The target was a nitroreductase family deazaflavin-dependent oxidoreductase from Chloroflexota.

Target sequence: MEQKLQHILKNSFAIRIEHKGRRTGRVRVVEVTYYWNGSDQIILSGYPGRRDWVANMSSDPTVTIYTVEGNNWYQIPGQSRVIVSRSQRNHYILKYLDRWNRLPGNRRSIISLVIKSIQLKEKLHMPWWGPFYFVQKIFDKMPCVEIILNGTPEESNFPPPSASPIKM

Starting minibinder sequence: MLFLAALMILSAKGVSKKDKKKIKKVMDQIVEIMFNPSAASRLYNPDINKMTPEEKRRLRQEAFERAERELERLMREALA

A model of the two together, with the target as the first chain:
């Protein structure tokens, strides 16, 4: 992976995901926050609630990632998978939250403490109790989609496609 | 501290259901602002397709600060 693209993926707040609508087959584009493992894995998550793009990506896993930040525009082919195991969801959502908290201008001491507390709880093999029970209920409602990057990234001379309006 | 304290208040027996509901609502807003690039724009009604990344960051920061102040206010009222 090119170093310019690695820098963009490491430091961007958001990316755009082109995918197909489940019911219409029409191309849709969403701007979303993500976790990148430094290699071929992107995890999409976000605030609790249902997302059309989760259902769409489950139905047709072929996606294209577009970078929207940095000095260069890239598009990257990928394949999506909706994560359903609660244990795997918790693991990836924590990585997603930790990345978000480390981004420039986003850092919050409170969020760092919550993340560290959950990590310690998991290390001690403790159940989800008291305040952790509330966090688990939030996590259970958050989207969690894995994208595996499976093609050569291409630099574009054109800006990324506009994000579609969020429909409820 | 503030978010963890709010989580503990939601588990406490001595806090009314009404106060817990108010606190949970603002906590849900904070979570949405954290992870939805367009959440803050819904509060202030700008078009994210016309915004630079710097403008989006500034708007999110302002929205977080507002929501954190509201959460702190509600927690004080719940414990008063």
């Amino acid at each position: 992976m090119e170093q310019k693209l690695q820098h963009i993926l490491k430091n961007s707040f958001a990316i755009r995901i082109e995918h197909k609508g489940r019911r219409t087959g029409r191309v849709r584009v969403v701007e979303v926050t993500y976790y990148w493992n430094g290699s071929d894995q992107i995890i999409l998550s976000g605030y609790p609630g249902r997302r059309d793009w989760v259902a769409n990506m489950s139905s047709d896993p072929t996606v294209t990632i577009y970078t929207v930040e940095g000095n260069n525009w890239y598009q990257i082919p990928g394949q999506s998978r909706v994560i359903v195991s609660r244990s795997q969801r918790n693991h990836y959502i924590l990585k997603y939250l930790d990345r978000w908290n480390r981004l420039p201008g986003n850092r919050r001491s409170i969020i760092s403490l919550v993340i560290k507390s959950i990590q310690l709880k998991e290390k001690l093999h403790m159940p989800w109790w008291g305040p952790f029970y509330f966090v688990q209920k939030i996590f259970d409602k958050m989207p969690c989609v894995e994208i595996i990057l499976n093609g050569t990234p291409e630099e574009s001379n054109f800006p990324p496609p506009s994000a579609s309006p969020i429909k409820m | 501290m503030l978010f963890l304290a709010a989580l503990m208040i939601l588990s406490a027996k001595g806090v009314s259901k009404k106060d817990k509901k108010k606190i949970k609502k603002v906590m849900d807003q904070i979570v949405e602002i954290m992870f939805n690039p367009s959440a803050a724009s819904r509060l202030y009604n700008p078009d994210i397709n016309k915004m630079t990344p710097e403008e989006k960051r500034r708007l999110r920061q302002e929205a977080f600060e507002r929501a954190e102040r509201e959460l702190e206010r509600l927690m004080r009222e719940a414990l008063a």

None of these binders was made or assayed, so all structures and outcomes are computed predictions.

The first candidate changed binder Ser38 to Gln and was predicted to bind far better than the starting design. In this loop, serine had only grazed target Ile166. Glutamine packed against it and formed a hydrogen bond to the backbone of target Ser164, probably thanks to its longer reach. The binder also shifted, and its Leu7 lost contact with target Phe134. This candidate became the incumbent.

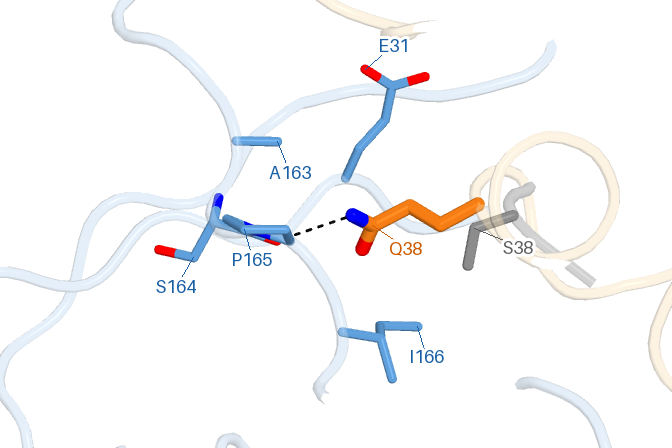
Binder Ser38 to Gln near target Ser164 and Ile166, with the old side chain in gray, the new one in orange and target residues in blue. The close-ups each come from a single predicted structure, whose polar contacts are dashed; the text follows the consensus of the predictions, so the two can differ.

Binder Gln38 to Glu, combined with Asn49 to Leu, was predicted to be very harmful. No reliable binding arrangement emerged. In the incumbent, Asn49 had hydrogen-bonded to target Arg16 and the backbone of target Ala163. Both mutations removed a side-chain amide able to donate hydrogen bonds, a plausible cause, but their effects could not be separated.

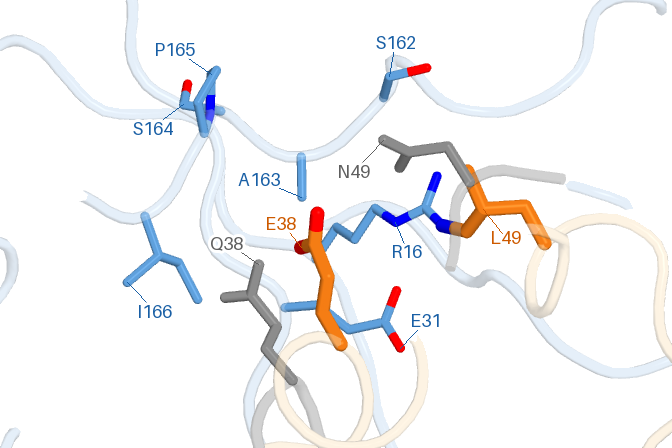
Binder Gln38 to Glu and Asn49 to Leu, with target Arg16, Ala163 and Ser164.

Changing Pro53 to Gly in the binder's fourth helix gave a candidate that underperformed the incumbent in silico. Proline had rested against target Glu69, which glycine hardly reached. Lost packing and a more flexible backbone may have outweighed a hydrogen bond gained between binder Gln61 and target Arg108.

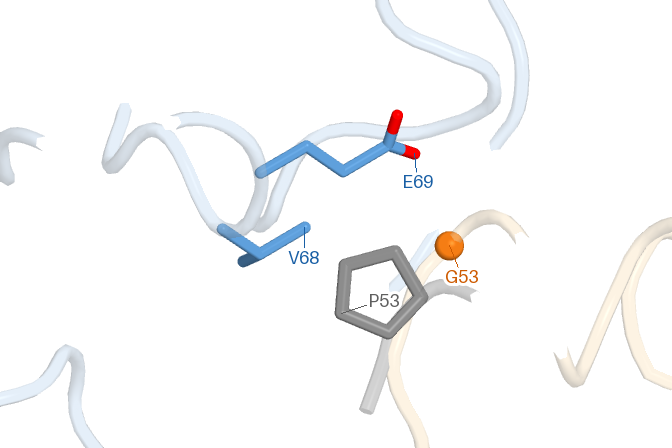
Binder Pro53 to Gly beside target Val68 and Glu69.

The binder loop mutation Pro37 to Arg was predicted to destabilize the complex severely. Proline had nestled among target Phe13, Ala14, Glu31, Val32 and Thr33, whereas the arginine variant could not be placed with confidence. A site fitted to a compact, rigid ring probably had little room for a long, charged side chain.

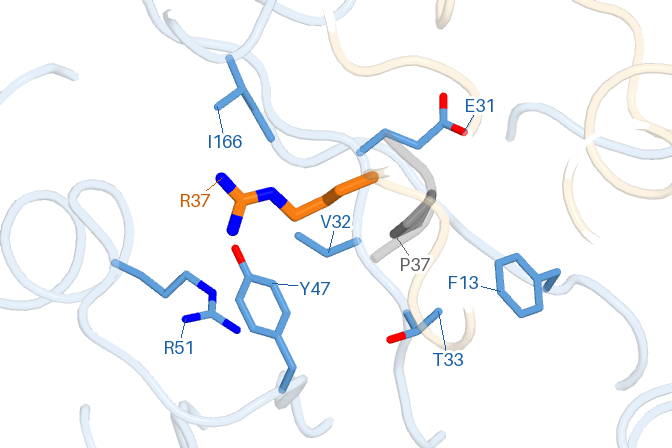
Binder Pro37 to Arg, laid onto the earlier design's pose, near target Phe13, Glu31, Val32 and Thr33.

With Lys24 to Trp in the binder's second helix, the next candidate outperformed the incumbent in silico. Lysine had made no lasting contact, while tryptophan brushed target Phe134, Ile138 and Lys141. Binder Asp28 gained a hydrogen bond to target Tyr47 and binder Glu32 packed against target Pro48, although binder Asn36 lost its packing with Tyr47. An aromatic ring plausibly suited this nonpolar patch better than a positive charge near a target lysine. Trp24 was carried forward with Gln38.

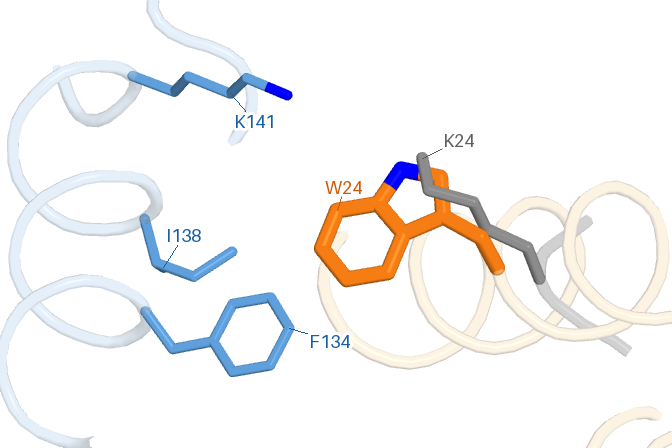
Binder Lys24 to Trp facing target Phe134, Ile138 and Lys141.

A candidate with binder Asn49 to Arg was predicted to bind worse. Asparagine had lain against target Ser162 while hydrogen-bonding to target Arg16 and Ala163; arginine merely skimmed target Ala163 and Pro165. Binder Gln38 also lost its hydrogen bonds to the target backbone at Glu31 and Ser164. This loop position seemed to need a short, neutral amide, and target Arg16 may have repelled the added charge.

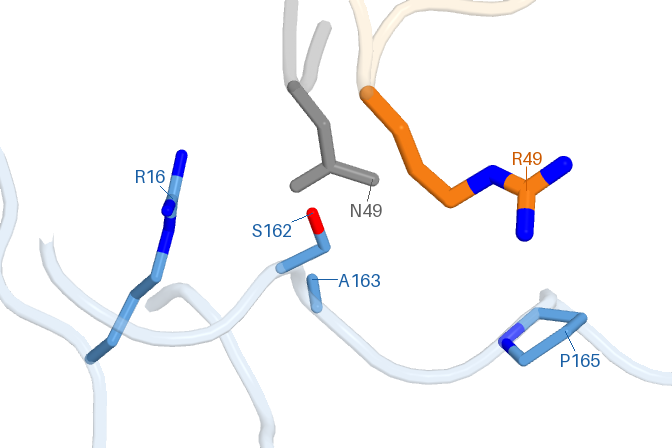
Binder Asn49 to Arg near target Arg16, Ser162, Ala163 and Pro165.

Shortening Glu32 to Asp in the binder's second helix was predicted to be harmful. Glutamate had packed against target Tyr47 and Pro48, but aspartate kept only the tyrosine contact, and binder Phe35 lost its own packing with that tyrosine. Since the charge was unchanged, the missing methylene group was the likely cause.

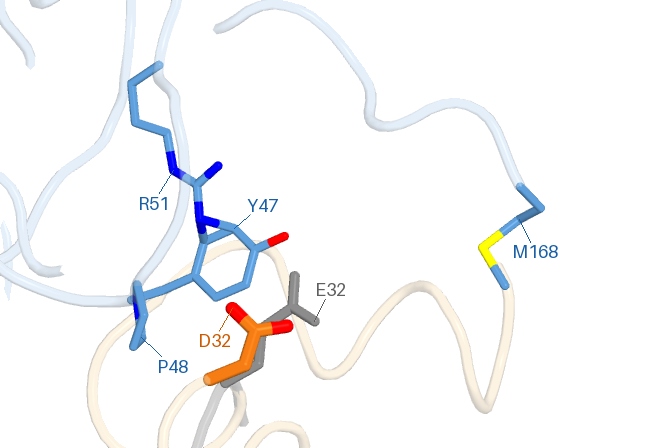
Binder Glu32 to Asp beside target Tyr47, Pro48 and Arg51.

Binder Asn36 to Pro underperformed the incumbent by a wide margin in silico. The loop asparagine had made only glancing contact with target Tyr47 and Ile166. Proline packed against target Trp100, and its backbone hydrogen-bonded to target Thr33 and Tyr96. However, the binder shifted: its Met34 came away from target Trp100, and its Phe35 traded a hydrogen bond to target Thr33 and packing with target Tyr47 for a backbone bond to Tyr47. The new contacts apparently did not repay those they displaced.

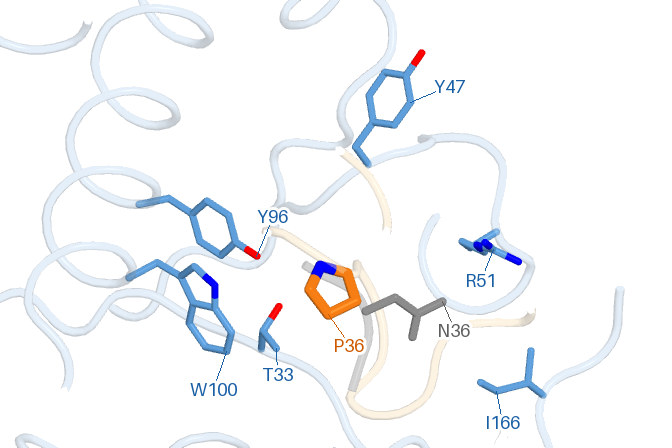
Binder Asn36 to Pro with target Thr33, Tyr47, Tyr96 and Trp100.

Changing Phe35 to Tyr, at the end of the binder's second helix, was predicted to weaken binding greatly. Phenylalanine had been surrounded by target Gly46, Tyr47, Tyr96, Leu97, Trp100 and Ile111, with its backbone hydrogen-bonded to target Thr33. The tyrosine variant gave no trustworthy model of the complex. This largely nonpolar pocket may have lacked either the space or a polar partner for the added hydroxyl.

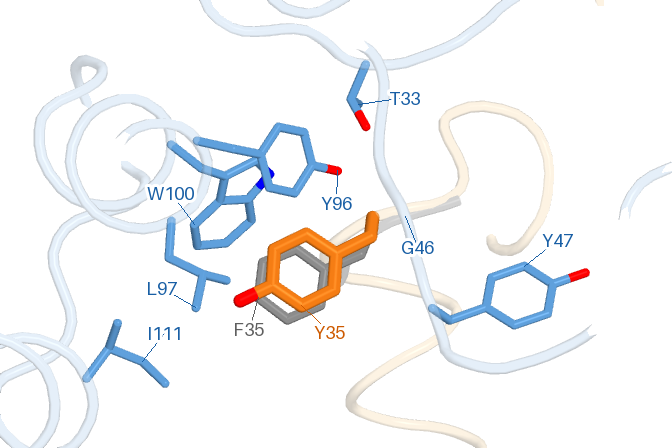
Binder Phe35 to Tyr among target Tyr47, Tyr96, Leu97 and Trp100.

Together, Met8 to Phe in the binder's first helix and Phe64 to Leu in its fourth were predicted to be harmless but no clear improvement. Position 8 went from no persistent contact to grazing target Pro131, and position 64 stayed at the fringe of target Arg108. Both seemed too peripheral to matter much, even though binder Glu68 gained a salt bridge to Arg108. Neither mutation was kept.

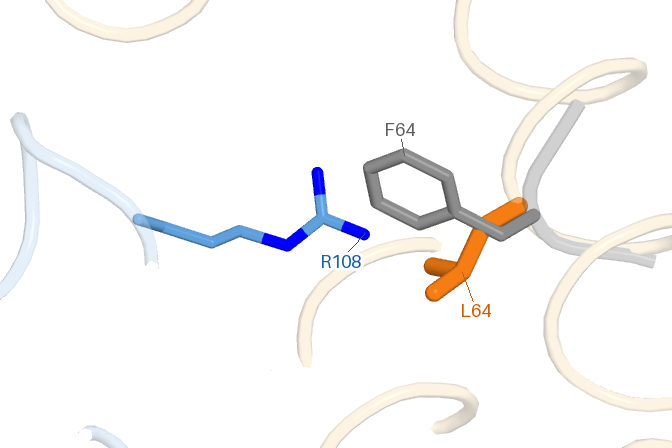
Binder Phe64 to Leu beside target Arg108.

Arg60 to Met, in the binder's fourth helix, was predicted to destabilize the complex strongly. Methionine preserved arginine's packing against target Phe13 and added target Trp100, so its own contacts did not explain the result. Elsewhere, binder Phe35 lost packing with target Tyr47, and binder Pro37 with target Ala14 and Glu31. Arginine may therefore have helped to keep those residues seated.

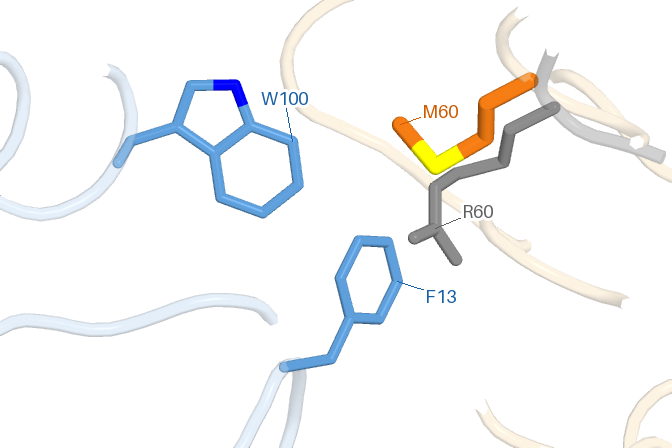
Binder Arg60 to Met near target Phe13 and Trp100.

A candidate pairing binder Arg42 to Tyr with Arg60 to Gln was predicted to bind far worse. Position 42, in the third helix, switched its packing from target Met168 to Ile166, while Gln60 only brushed target Phe13 and Trp100. Despite gains elsewhere, binder Phe35 again lost target Tyr47, and binder Gln38 lost its hydrogen bond to the backbone of target Glu31. Removing Arg60 was a plausible cause, but the pair left each mutation's share unresolved.

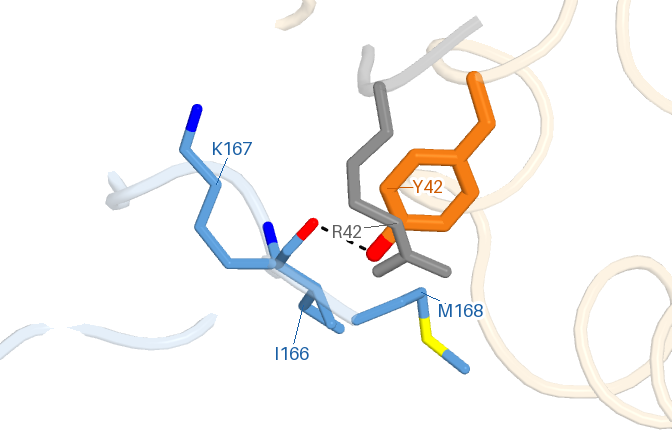
Binder Arg42 to Tyr beside target Ile166, Lys167 and Met168.

Val26 to Thr, in the binder's second helix, left predicted binding about the same. Neither residue made steady contact with the target, which probably explained why a polar side chain of similar size was tolerated. The incumbent kept Val26.

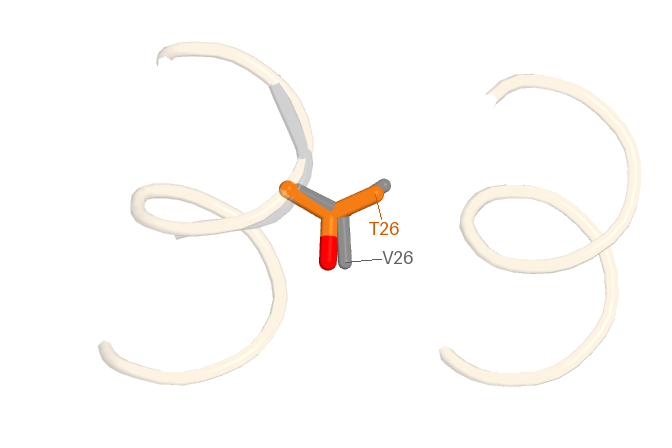
Binder Val26 to Thr, with no target residue close enough to be drawn.

Binder Met27 to Val, together with Ala39 to Ile, was predicted to stabilize the complex. In the second helix, valine lightly touched target Ile138, where methionine had made no regular contact. In the third, isoleucine gave up alanine's faint contact with target Ile166. Binder Phe3, Leu10 and Trp24 gained packing against target Ile110, Phe134 and Lys137, respectively, while binder Met34 lost target Ile111 and binder Ile48 lost target Glu31. The benefit may have come from better seating of the helices, though neither mutation could be credited alone. Both entered the incumbent.

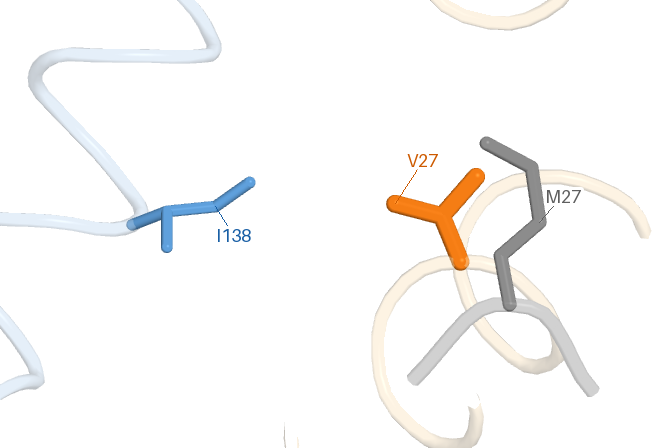
Binder Met27 to Val beside target Ile138.

Binder Glu32 to Asp, repeated on this new incumbent, was predicted to be very harmful. Glutamate's packing against target Tyr47 and Pro48 dwindled to faint contacts with those residues and target Arg51. Binder Phe35 once more lost target Tyr47. Reach again appeared to matter, and the predicted penalty was larger in this background.

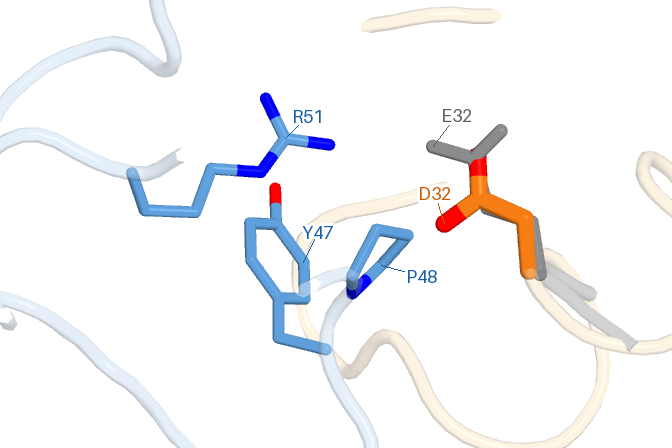
Binder Glu32 to Asp with target Tyr47, Pro48 and Arg51.

The candidate with binder Arg60 to Val greatly underperformed the incumbent in silico. Valine scarcely reached target Phe13, against which arginine had packed. As with methionine, binder Phe35 lost target Tyr47, and binder Pro37 lost target Ala14 and Glu31. The recurrence suggested that arginine's length or charge supported the neighboring interface.

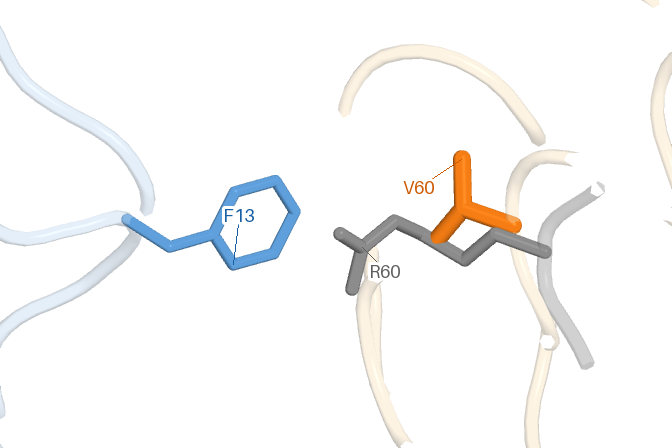
Binder Arg60 to Val beside target Phe13.

The best design overall carried Lys24 to Trp, Met27 to Val, Ser38 to Gln and Ala39 to Ile. It was predicted to bind far better than the starting design, and its interface was modelled with confidence.

Final sequence: MLFLAALMILSAKGVSKKDKKKIWKVVDQIVEIMFNPQIASRLYNPDINKMTPEEKRRLRQEAFERAERELERLMREALA

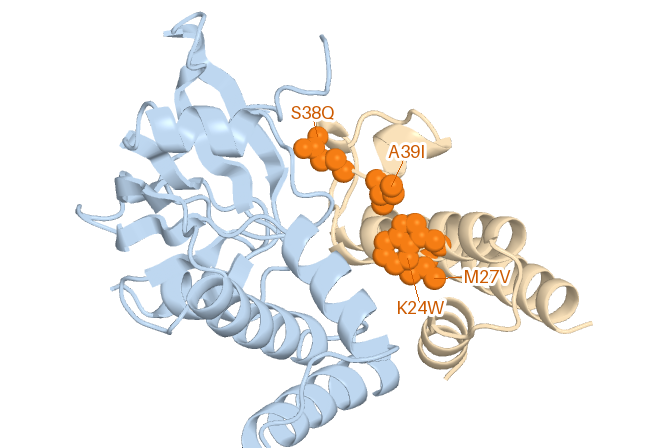
The whole final complex, with the target in pale blue, the binder in pale orange and side chains that differ from the start as orange spheres.

The predictions favored a binder centered on Phe35, in the pocket lined by target Tyr47, Tyr96, Leu97 and Trp100, and on a compact Pro37 against target Phe13 and the strand at Glu31 and Val32. Around these, they favored neutral amides at binder positions 38 and 49 for hydrogen bonds to the target backbone, at Glu31 and Ala163 in the final model. They also preferred the binder's long Glu32 against target Tyr47 and Pro48, its Arg60 against target Phe13, and its Pro53 against target Glu69. An aromatic binder Trp24 suited the patch at target Phe134 and Ile138, and binder Val27 and Ile39 were favored as a pair.

The binder tolerated the substitutions tried at positions 8, 26 and 64. The predictions argued against adding a hydroxyl at 35, placing proline at 36 or arginine at 37 or 49, shortening Glu32, and replacing Arg60. Above all, they favored preserving the fit of binder Phe35: candidates that lost its packing against target Tyr47 were consistently predicted to bind worse, whatever contacts they gained elsewhere.